Student: How does the starting design, an antibody Fv, sit on its target, a bacterial DUF3574 domain-containing protein?

Target: MQKQTLVQLFLPLRDNEGVPYPRQLFDELRAELTDVHGGVTAYLHAPAAGAWEDDDGAVQRDQVVLVEVMADHLDHAWWARYRGELEQRFGQEEILVRAFPVERV

Starting design: VH: QVQLQESGPGLVKPSQTLSLTCSFSGFSSSEWIYTSGWIRQPSGKGLEWLAHIRSKGDKAYNPSLKSRLTISKDTSKNQVSLKITSVTAADTAVYFCAHSPFFSSFFQYWGQGTLVTVSS VL: DIQMTQSTSSLSASVGDRVTITCRASQSIDNSLNWYQQKPGKAVKLLIYYASQLYSGVPSRFSGSGSGTDYTLTISSLQQEDFATYFCQQSEDKPLTFGQGTKLEIK

Folding the sequences together gives this model.
């Protein structure tokens, strides 16, 4: 049993004007997180079928890219700084980053 | 805030090696993510990307010059260096260093450039 | 290699004009297109990244648009300080490549 920390980053798929960020942005982000932390997984997070929509010109609210990082421990200062860099890179006032303990079996 | 300064020889003779150094400041460099690169501009011409290096040491080179280029970094001195071997008059240009605080392939910060002339 | 073409090498305009500068890639670059401003004796400045993202501190009169192979930089009301050379750059694939530049001059 290995005890680790799972860090989740919730990143917008589109900018505030509804334009999709290029795939290159996400590929580069995965590369830099892999360099620092090792394993990184990214998912396109959409609401469950029938529950997710949207409807409406509410495009901005719904699709996110979930990036997950498994770390041996949580470096609070590093992640606070990295979150600030993400906010600048995505032009967002706030990017949700959260973490919780997990056990790897 | 982030500042870059190129340092180079000004004048280099044909067939010699051109060595350039970029010093950067204004952000925490240790253990932080970055991409630093070199771009040159011959007189009256456009910009040509030469190479970049990422904070972990990953390198990329322009294939048209790859055999003559070496990029390196010294993290303790906040420096990135470029060497170009076997220079000719075609290597005469203003050389810019450029920098991004992430693994991006666009550059947020540029130095003012240093002119290098290759002449006998 | 991905070639970037700015079909206009020099463009004359007056203060207050709306100016459009175009850039074409030899293949689709998925909005991995950046715009820079260069003035003599000054550091190059990033204006737009990812085709349409305005870099922090850049005046809102600058905007970028386009997709696929065709991209534009627009200055909605030209100011005296906007007379400069403008370069596009693709970051989809290596080698990173620049357009040859468009020099914007006073009419």

Tutor: The structures and outcomes here are a model's predictions, unverified by experiment. Numbering runs sequentially along each chain. The heavy-chain loops CDR-H1 and CDR-H3 lay hydrophobic side chains on target helices around Glu32 and Tyr82. The light chain mainly meets the target's stretch from Asp15 to Leu25, largely through hydrogen bonds.

Student: If light-chain serine 32 were changed to isoleucine, would binding suffer?

Tutor: Yes, predicted binding suffers greatly. This CDR-L1 serine hydrogen-bonds to target Gln24, and the mutant has no reliable placement on the target. Isoleucine lacks the hydroxyl and may crowd a polar spot.

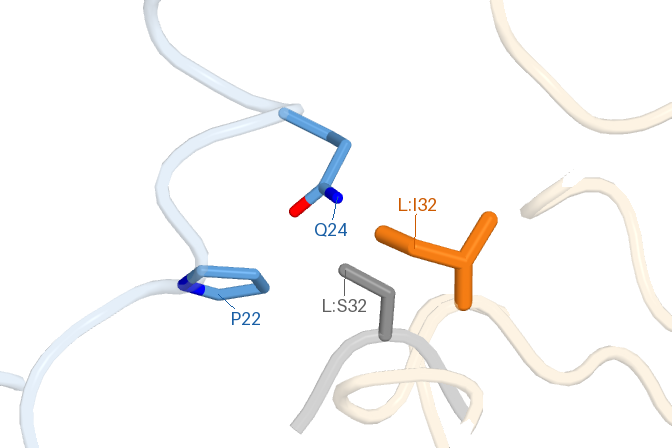
Light-chain serine 32 to isoleucine, with the old side chain gray, the new one orange, and target Pro22 and Gln24 blue. Dashes in these pictures mark polar contacts in a single prediction; the discussion ignores those that don't recur across predictions.

Student: Would light-chain tyrosine 49 to histidine make binding worse or better?

Tutor: Far worse, the model predicts. This framework tyrosine hydrogen-bonds to the backbone of target Arg89. The mutant's position is uncertain, but histidine may be too short to reach.

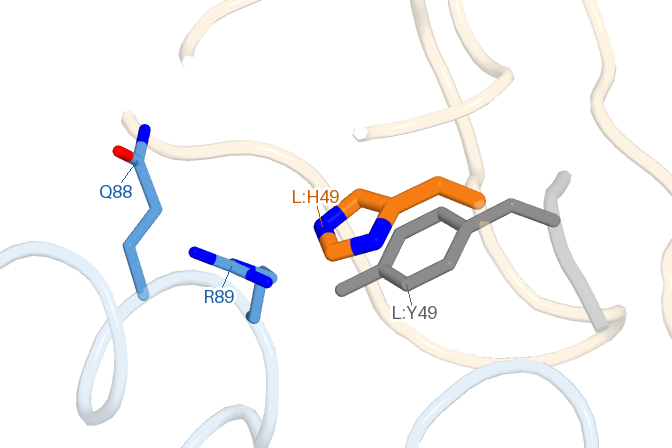
Light-chain tyrosine 49 to histidine, with target Gln88 and Arg89.

Student: Is the heavy-chain isoleucine 33 to arginine mutant a poorer binder than the starting design?

Tutor: Yes, it is predicted to be much poorer. This CDR-H1 isoleucine nestles against target Glu32, Val36, Trp78 and Tyr82. Arginine yields no dependable arrangement. Its long, charged side chain probably fits this largely hydrophobic patch badly, despite the nearby glutamate.

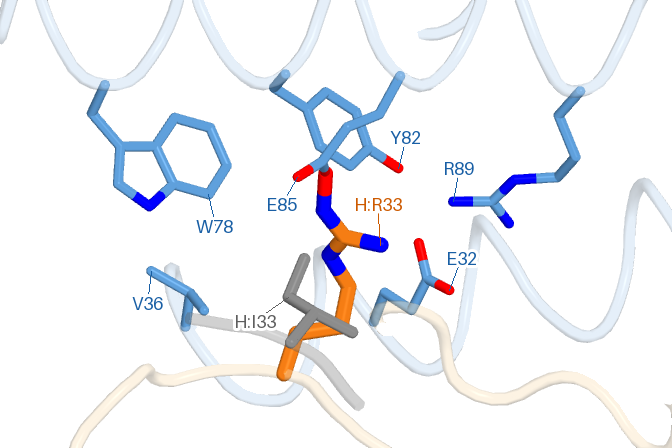
Heavy-chain isoleucine 33 to arginine, with target Glu32, Val36, Trp78 and Tyr82.

Student: What does light-chain glutamate 92 to asparagine do to binding?

Tutor: It strengthens predicted binding, and this mutant becomes the current lead. Either residue at this CDR-L3 position only grazes target Gln24. Elsewhere, light-chain Asp30 gains packing against target Pro22, while light-chain Gln53 loses packing against target Asp15. Removing a negative charge may help, but the contacts don't clearly explain the gain.

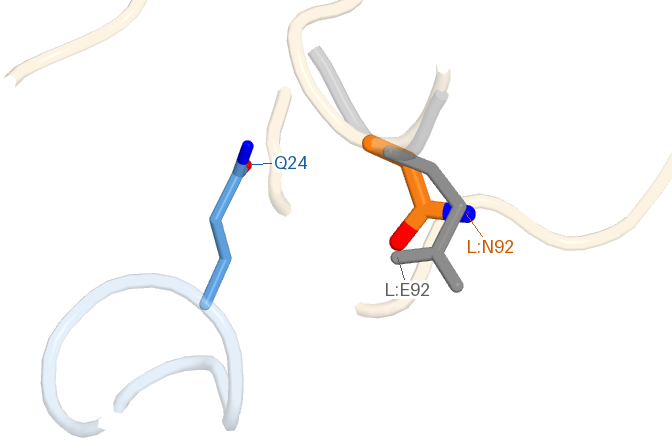
Light-chain glutamate 92 to asparagine, with target Gln24.

Student: If heavy-chain isoleucine 33 were changed to arginine in this new lead, would binding suffer?

Tutor: Yes, modelled binding again falls sharply. Isoleucine's fit against target Val36 and Trp78 gives way to an uncertain arrangement, so the light-chain change offers no rescue.

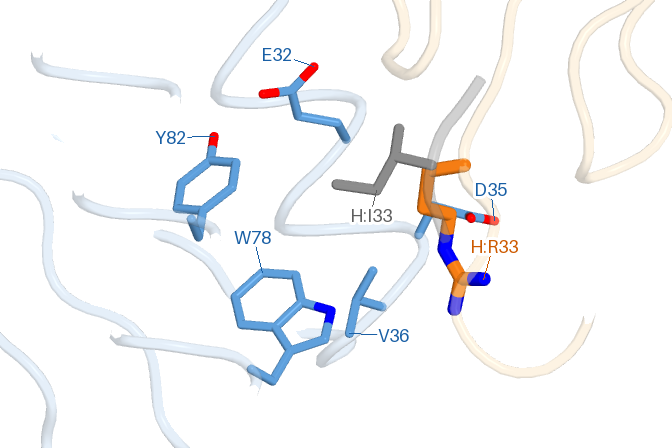
Heavy-chain isoleucine 33 to arginine, with target Glu32, Asp35, Val36, Trp78 and Tyr82.

Student: Would light-chain glutamine 53 to tyrosine make the current lead worse or better?

Tutor: Much worse, by prediction. This CDR-L2 glutamine hydrogen-bonds to target Asp15 and rests against target Tyr21. The mutant cannot be placed with confidence; a rigid ring may fit less easily than a flexible amide.

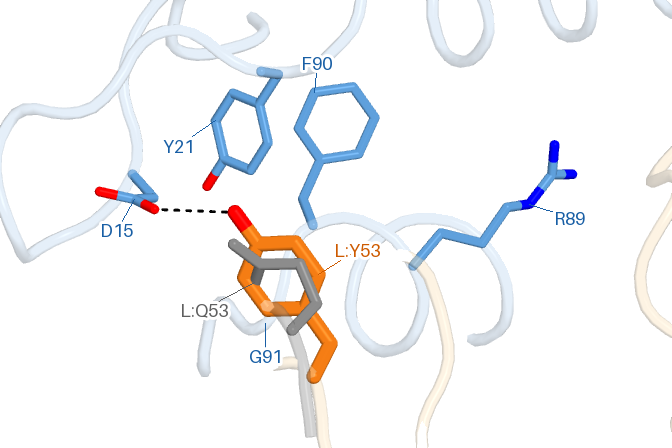
Light-chain glutamine 53 to tyrosine, with target Asp15, Tyr21, Arg89 and Phe90.

Student: Does light-chain glutamine 53 to phenylalanine give a poorer binder than the current lead?

Tutor: Yes, a far poorer one is predicted, with no trustworthy placement. Phenylalanine adds bulk and cannot make glutamine's hydrogen bond to target Asp15, and both may matter.

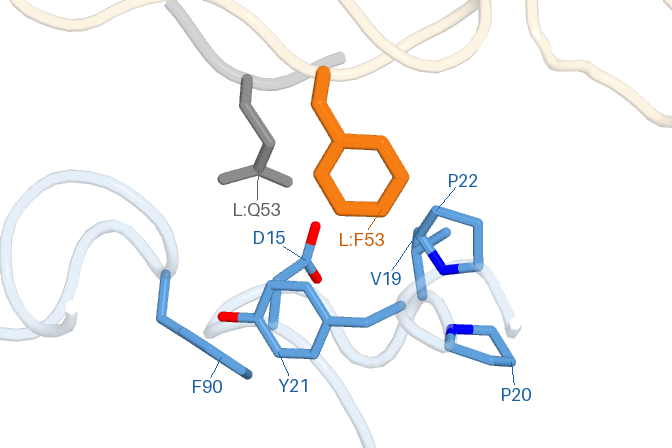
Light-chain glutamine 53 to phenylalanine, with target Asp15, Tyr21 and Phe90.

Student: What does light-chain aspartate 30 to tyrosine do?

Tutor: It greatly weakens computed binding. This CDR-L1 aspartate touches target Pro22 and hydrogen-bonds to the backbone of target Arg23. The mutant's contacts are uncertain, but a small carboxylate probably suits this backbone at the start of a helix better than a large ring.

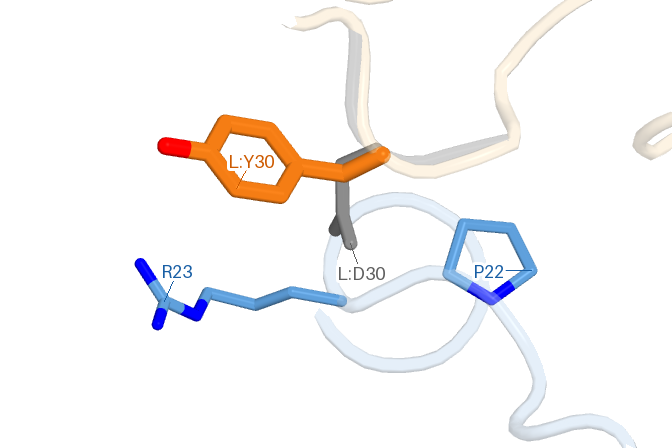
Light-chain aspartate 30 to tyrosine, overlaid on the current lead's pose, with target Pro22 and Arg23.

Student: If light-chain tyrosine 50 were changed to isoleucine, would binding suffer?

Tutor: Yes, severely, in the model. This CDR-L2 ring lies against target Pro22 and Leu25. Isoleucine gives no convincing bound structure, suggesting that the ring's shape matters beyond simple hydrophobicity.

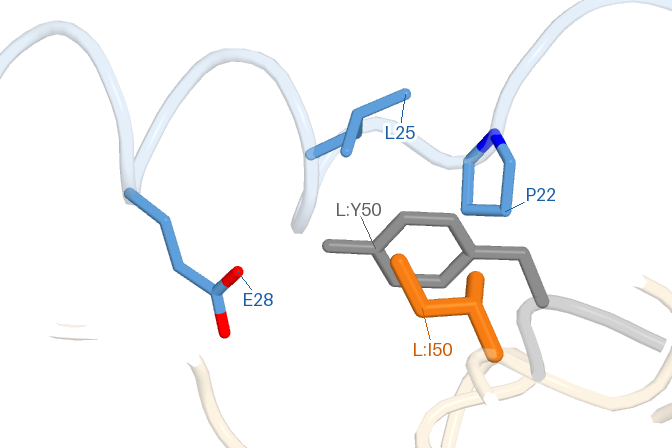
Light-chain tyrosine 50 to isoleucine, with target Pro22, Leu25 and Glu28.

Student: Would light-chain asparagine 31 to serine make binding worse or better?

Tutor: Far worse, the prediction says. This CDR-L1 asparagine only brushes target Val19, Pro20 and Pro22, and the mutant's placement is unresolved. Serine has less reach, though such faint contacts don't explain so large a loss.

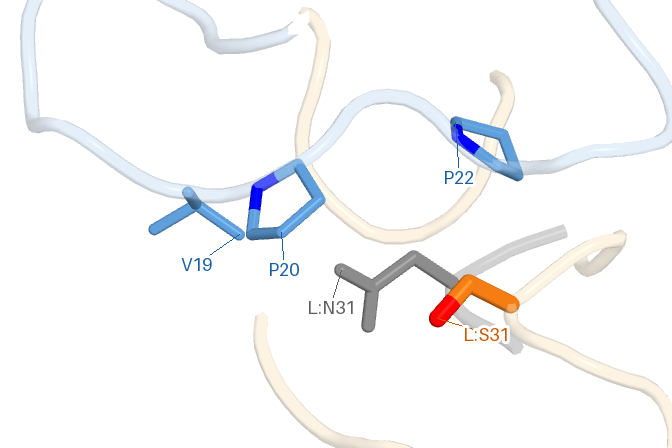
Light-chain asparagine 31 to serine, with target Val19, Pro20 and Pro22.

Student: Is the light-chain asparagine 31 to tyrosine mutant a poorer binder than the current lead?

Tutor: No, it is predicted to bind better, and the change is carried forward. Tyrosine packs against target Val19, Pro20 and Pro22, which asparagine hardly reaches. Aromatic rings pair well with proline, so covering this nonpolar loop likely explains the gain.

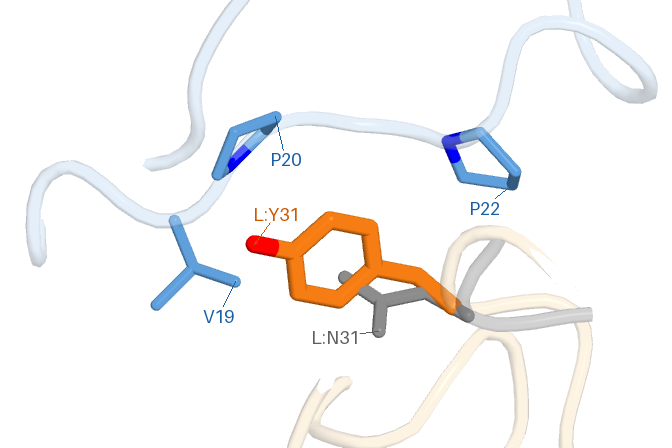
Light-chain asparagine 31 to tyrosine, with target Val19, Pro20 and Pro22.

Student: What does heavy-chain phenylalanine 103 to lysine do to binding?

Tutor: It sharply weakens predicted binding. This CDR-H3 phenylalanine lies on target Ala31, Glu32 and Asp35, and its backbone hydrogen-bonds to that glutamate. Lysine keeps all this and adds a salt bridge to target Asp35. Heavy-chain Phe102 gains packing on target Glu32 and Tyr82, while heavy-chain Ile33 loses the latter. These contacts don't readily explain the drop; perhaps an exposed salt bridge cannot replace a broad ring.

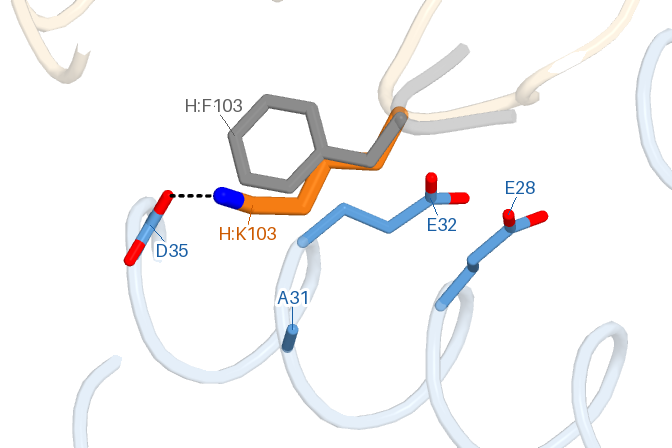
Heavy-chain phenylalanine 103 to lysine, with target Glu28, Ala31, Glu32 and Asp35.

Student: If heavy-chain tryptophan 32 were changed to phenylalanine, would binding suffer?

Tutor: Yes, it is expected to suffer. This CDR-H1 tryptophan spans target Trp78, Arg81 and Tyr82. Phenylalanine keeps no consistent contact, presumably because its smaller ring falls short.

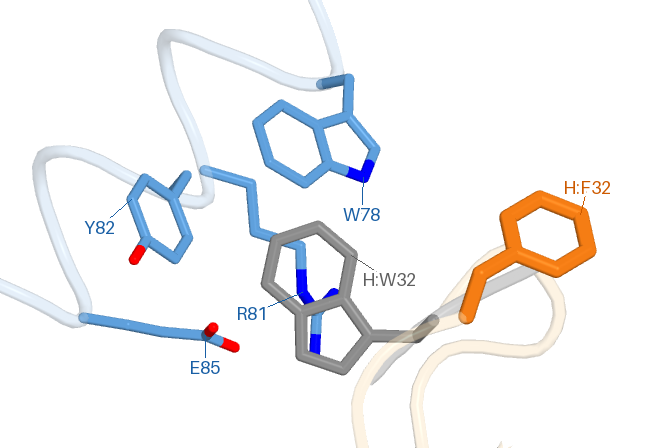
Heavy-chain tryptophan 32 to phenylalanine, with target Trp78, Arg81, Tyr82 and Glu85.

Student: Would heavy-chain phenylalanine 103 to tyrosine make binding worse or better?

Tutor: Better, the model predicts, and this becomes the current lead. Tyrosine keeps phenylalanine's contacts, reaches target Glu28 and hydrogen-bonds to target Asp35. Heavy-chain Ser28 also gains a hydrogen bond to target Arg81. This acidic helix seems to welcome a donor, provided the ring stays.

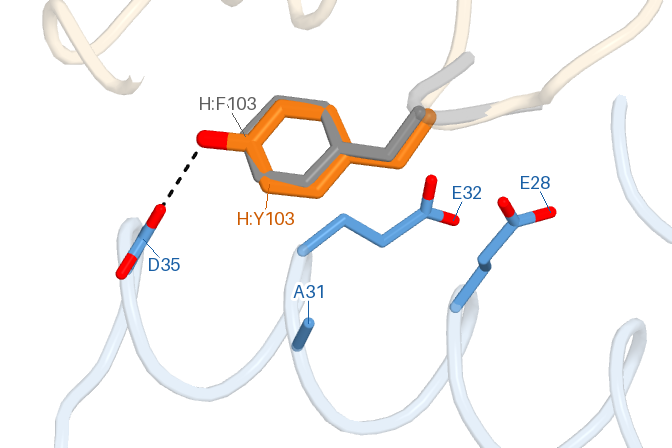
Heavy-chain phenylalanine 103 to tyrosine, with target Glu28, Ala31, Glu32 and Asp35.

Student: In this lead, does light-chain glutamine 53 to tyrosine give a poorer binder?

Tutor: Yes, a far poorer one, as computed. Tyrosine retains the hydrogen bond to target Asp15 and the contact with target Tyr21, and adds packing on that aspartate. Light-chain Tyr50 also gains a hydrogen bond to target Glu28. However, heavy-chain Trp32 loses target Trp78 and Tyr82, and heavy-chain Ser28 loses target Arg81. The ring may shift the antibody at the heavy chain's expense.

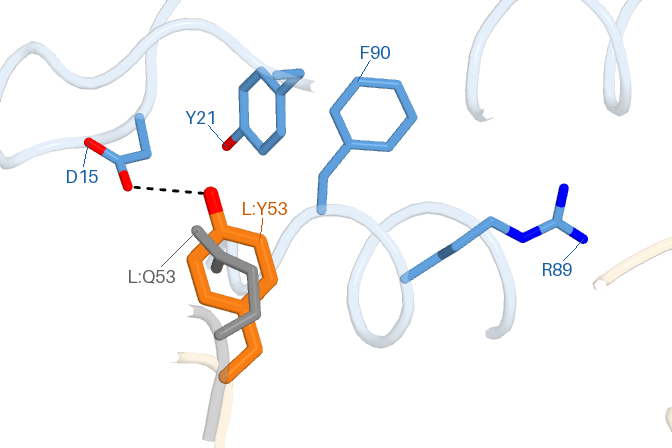
Light-chain glutamine 53 to tyrosine, with target Asp15, Tyr21, Arg89 and Phe90.

Student: Which design is best overall?

Tutor: The one combining light-chain glutamate 92 to asparagine, light-chain asparagine 31 to tyrosine and heavy-chain phenylalanine 103 to tyrosine. It is predicted to bind far better than the start, with a confidently modelled interface.

Final design: VH: QVQLQESGPGLVKPSQTLSLTCSFSGFSSSEWIYTSGWIRQPSGKGLEWLAHIRSKGDKAYNPSLKSRLTISKDTSKNQVSLKITSVTAADTAVYFCAHSPFYSSFFQYWGQGTLVTVSS VL: DIQMTQSTSSLSASVGDRVTITCRASQSIDYSLNWYQQKPGKAVKLLIYYASQLYSGVPSRFSGSGSGTDYTLTISSLQQEDFATYFCQQSNDKPLTFGQGTKLEIK

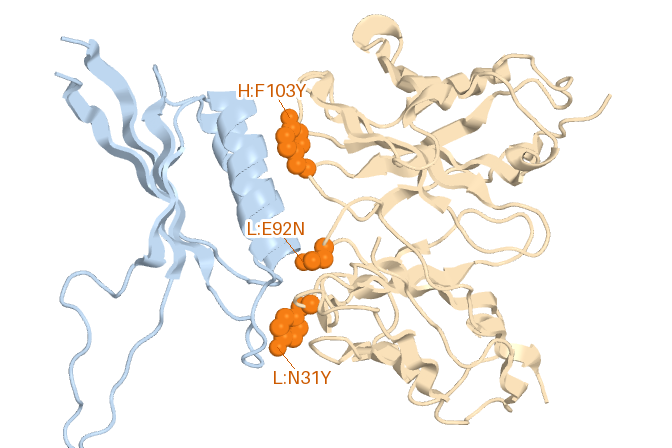
The final complex, with the target pale blue, the binder pale orange and side chains that differ from the start as orange spheres.

Student: So what does this target want from a binder?

Tutor: Against the target's helices, the predictions favor heavy-chain Trp32 for its large ring, Ile33 for hydrophobic packing, and Tyr103 for a ring that also donates a hydrogen bond. Around target Pro22, they favor aromatic light-chain Tyr31 and Tyr50. They also favor keeping the hydrogen bonds of light-chain Asp30, Ser32, Tyr49 and Gln53, and asparagine over glutamate at light-chain 92.

They argue against positive charge at heavy-chain 33 or 103, extra bulk at light-chain 30, 32 or 53, and smaller side chains at heavy-chain 32 or light-chain 31, 49 or 50. Added contacts appear to help when the rest of the interface stays intact.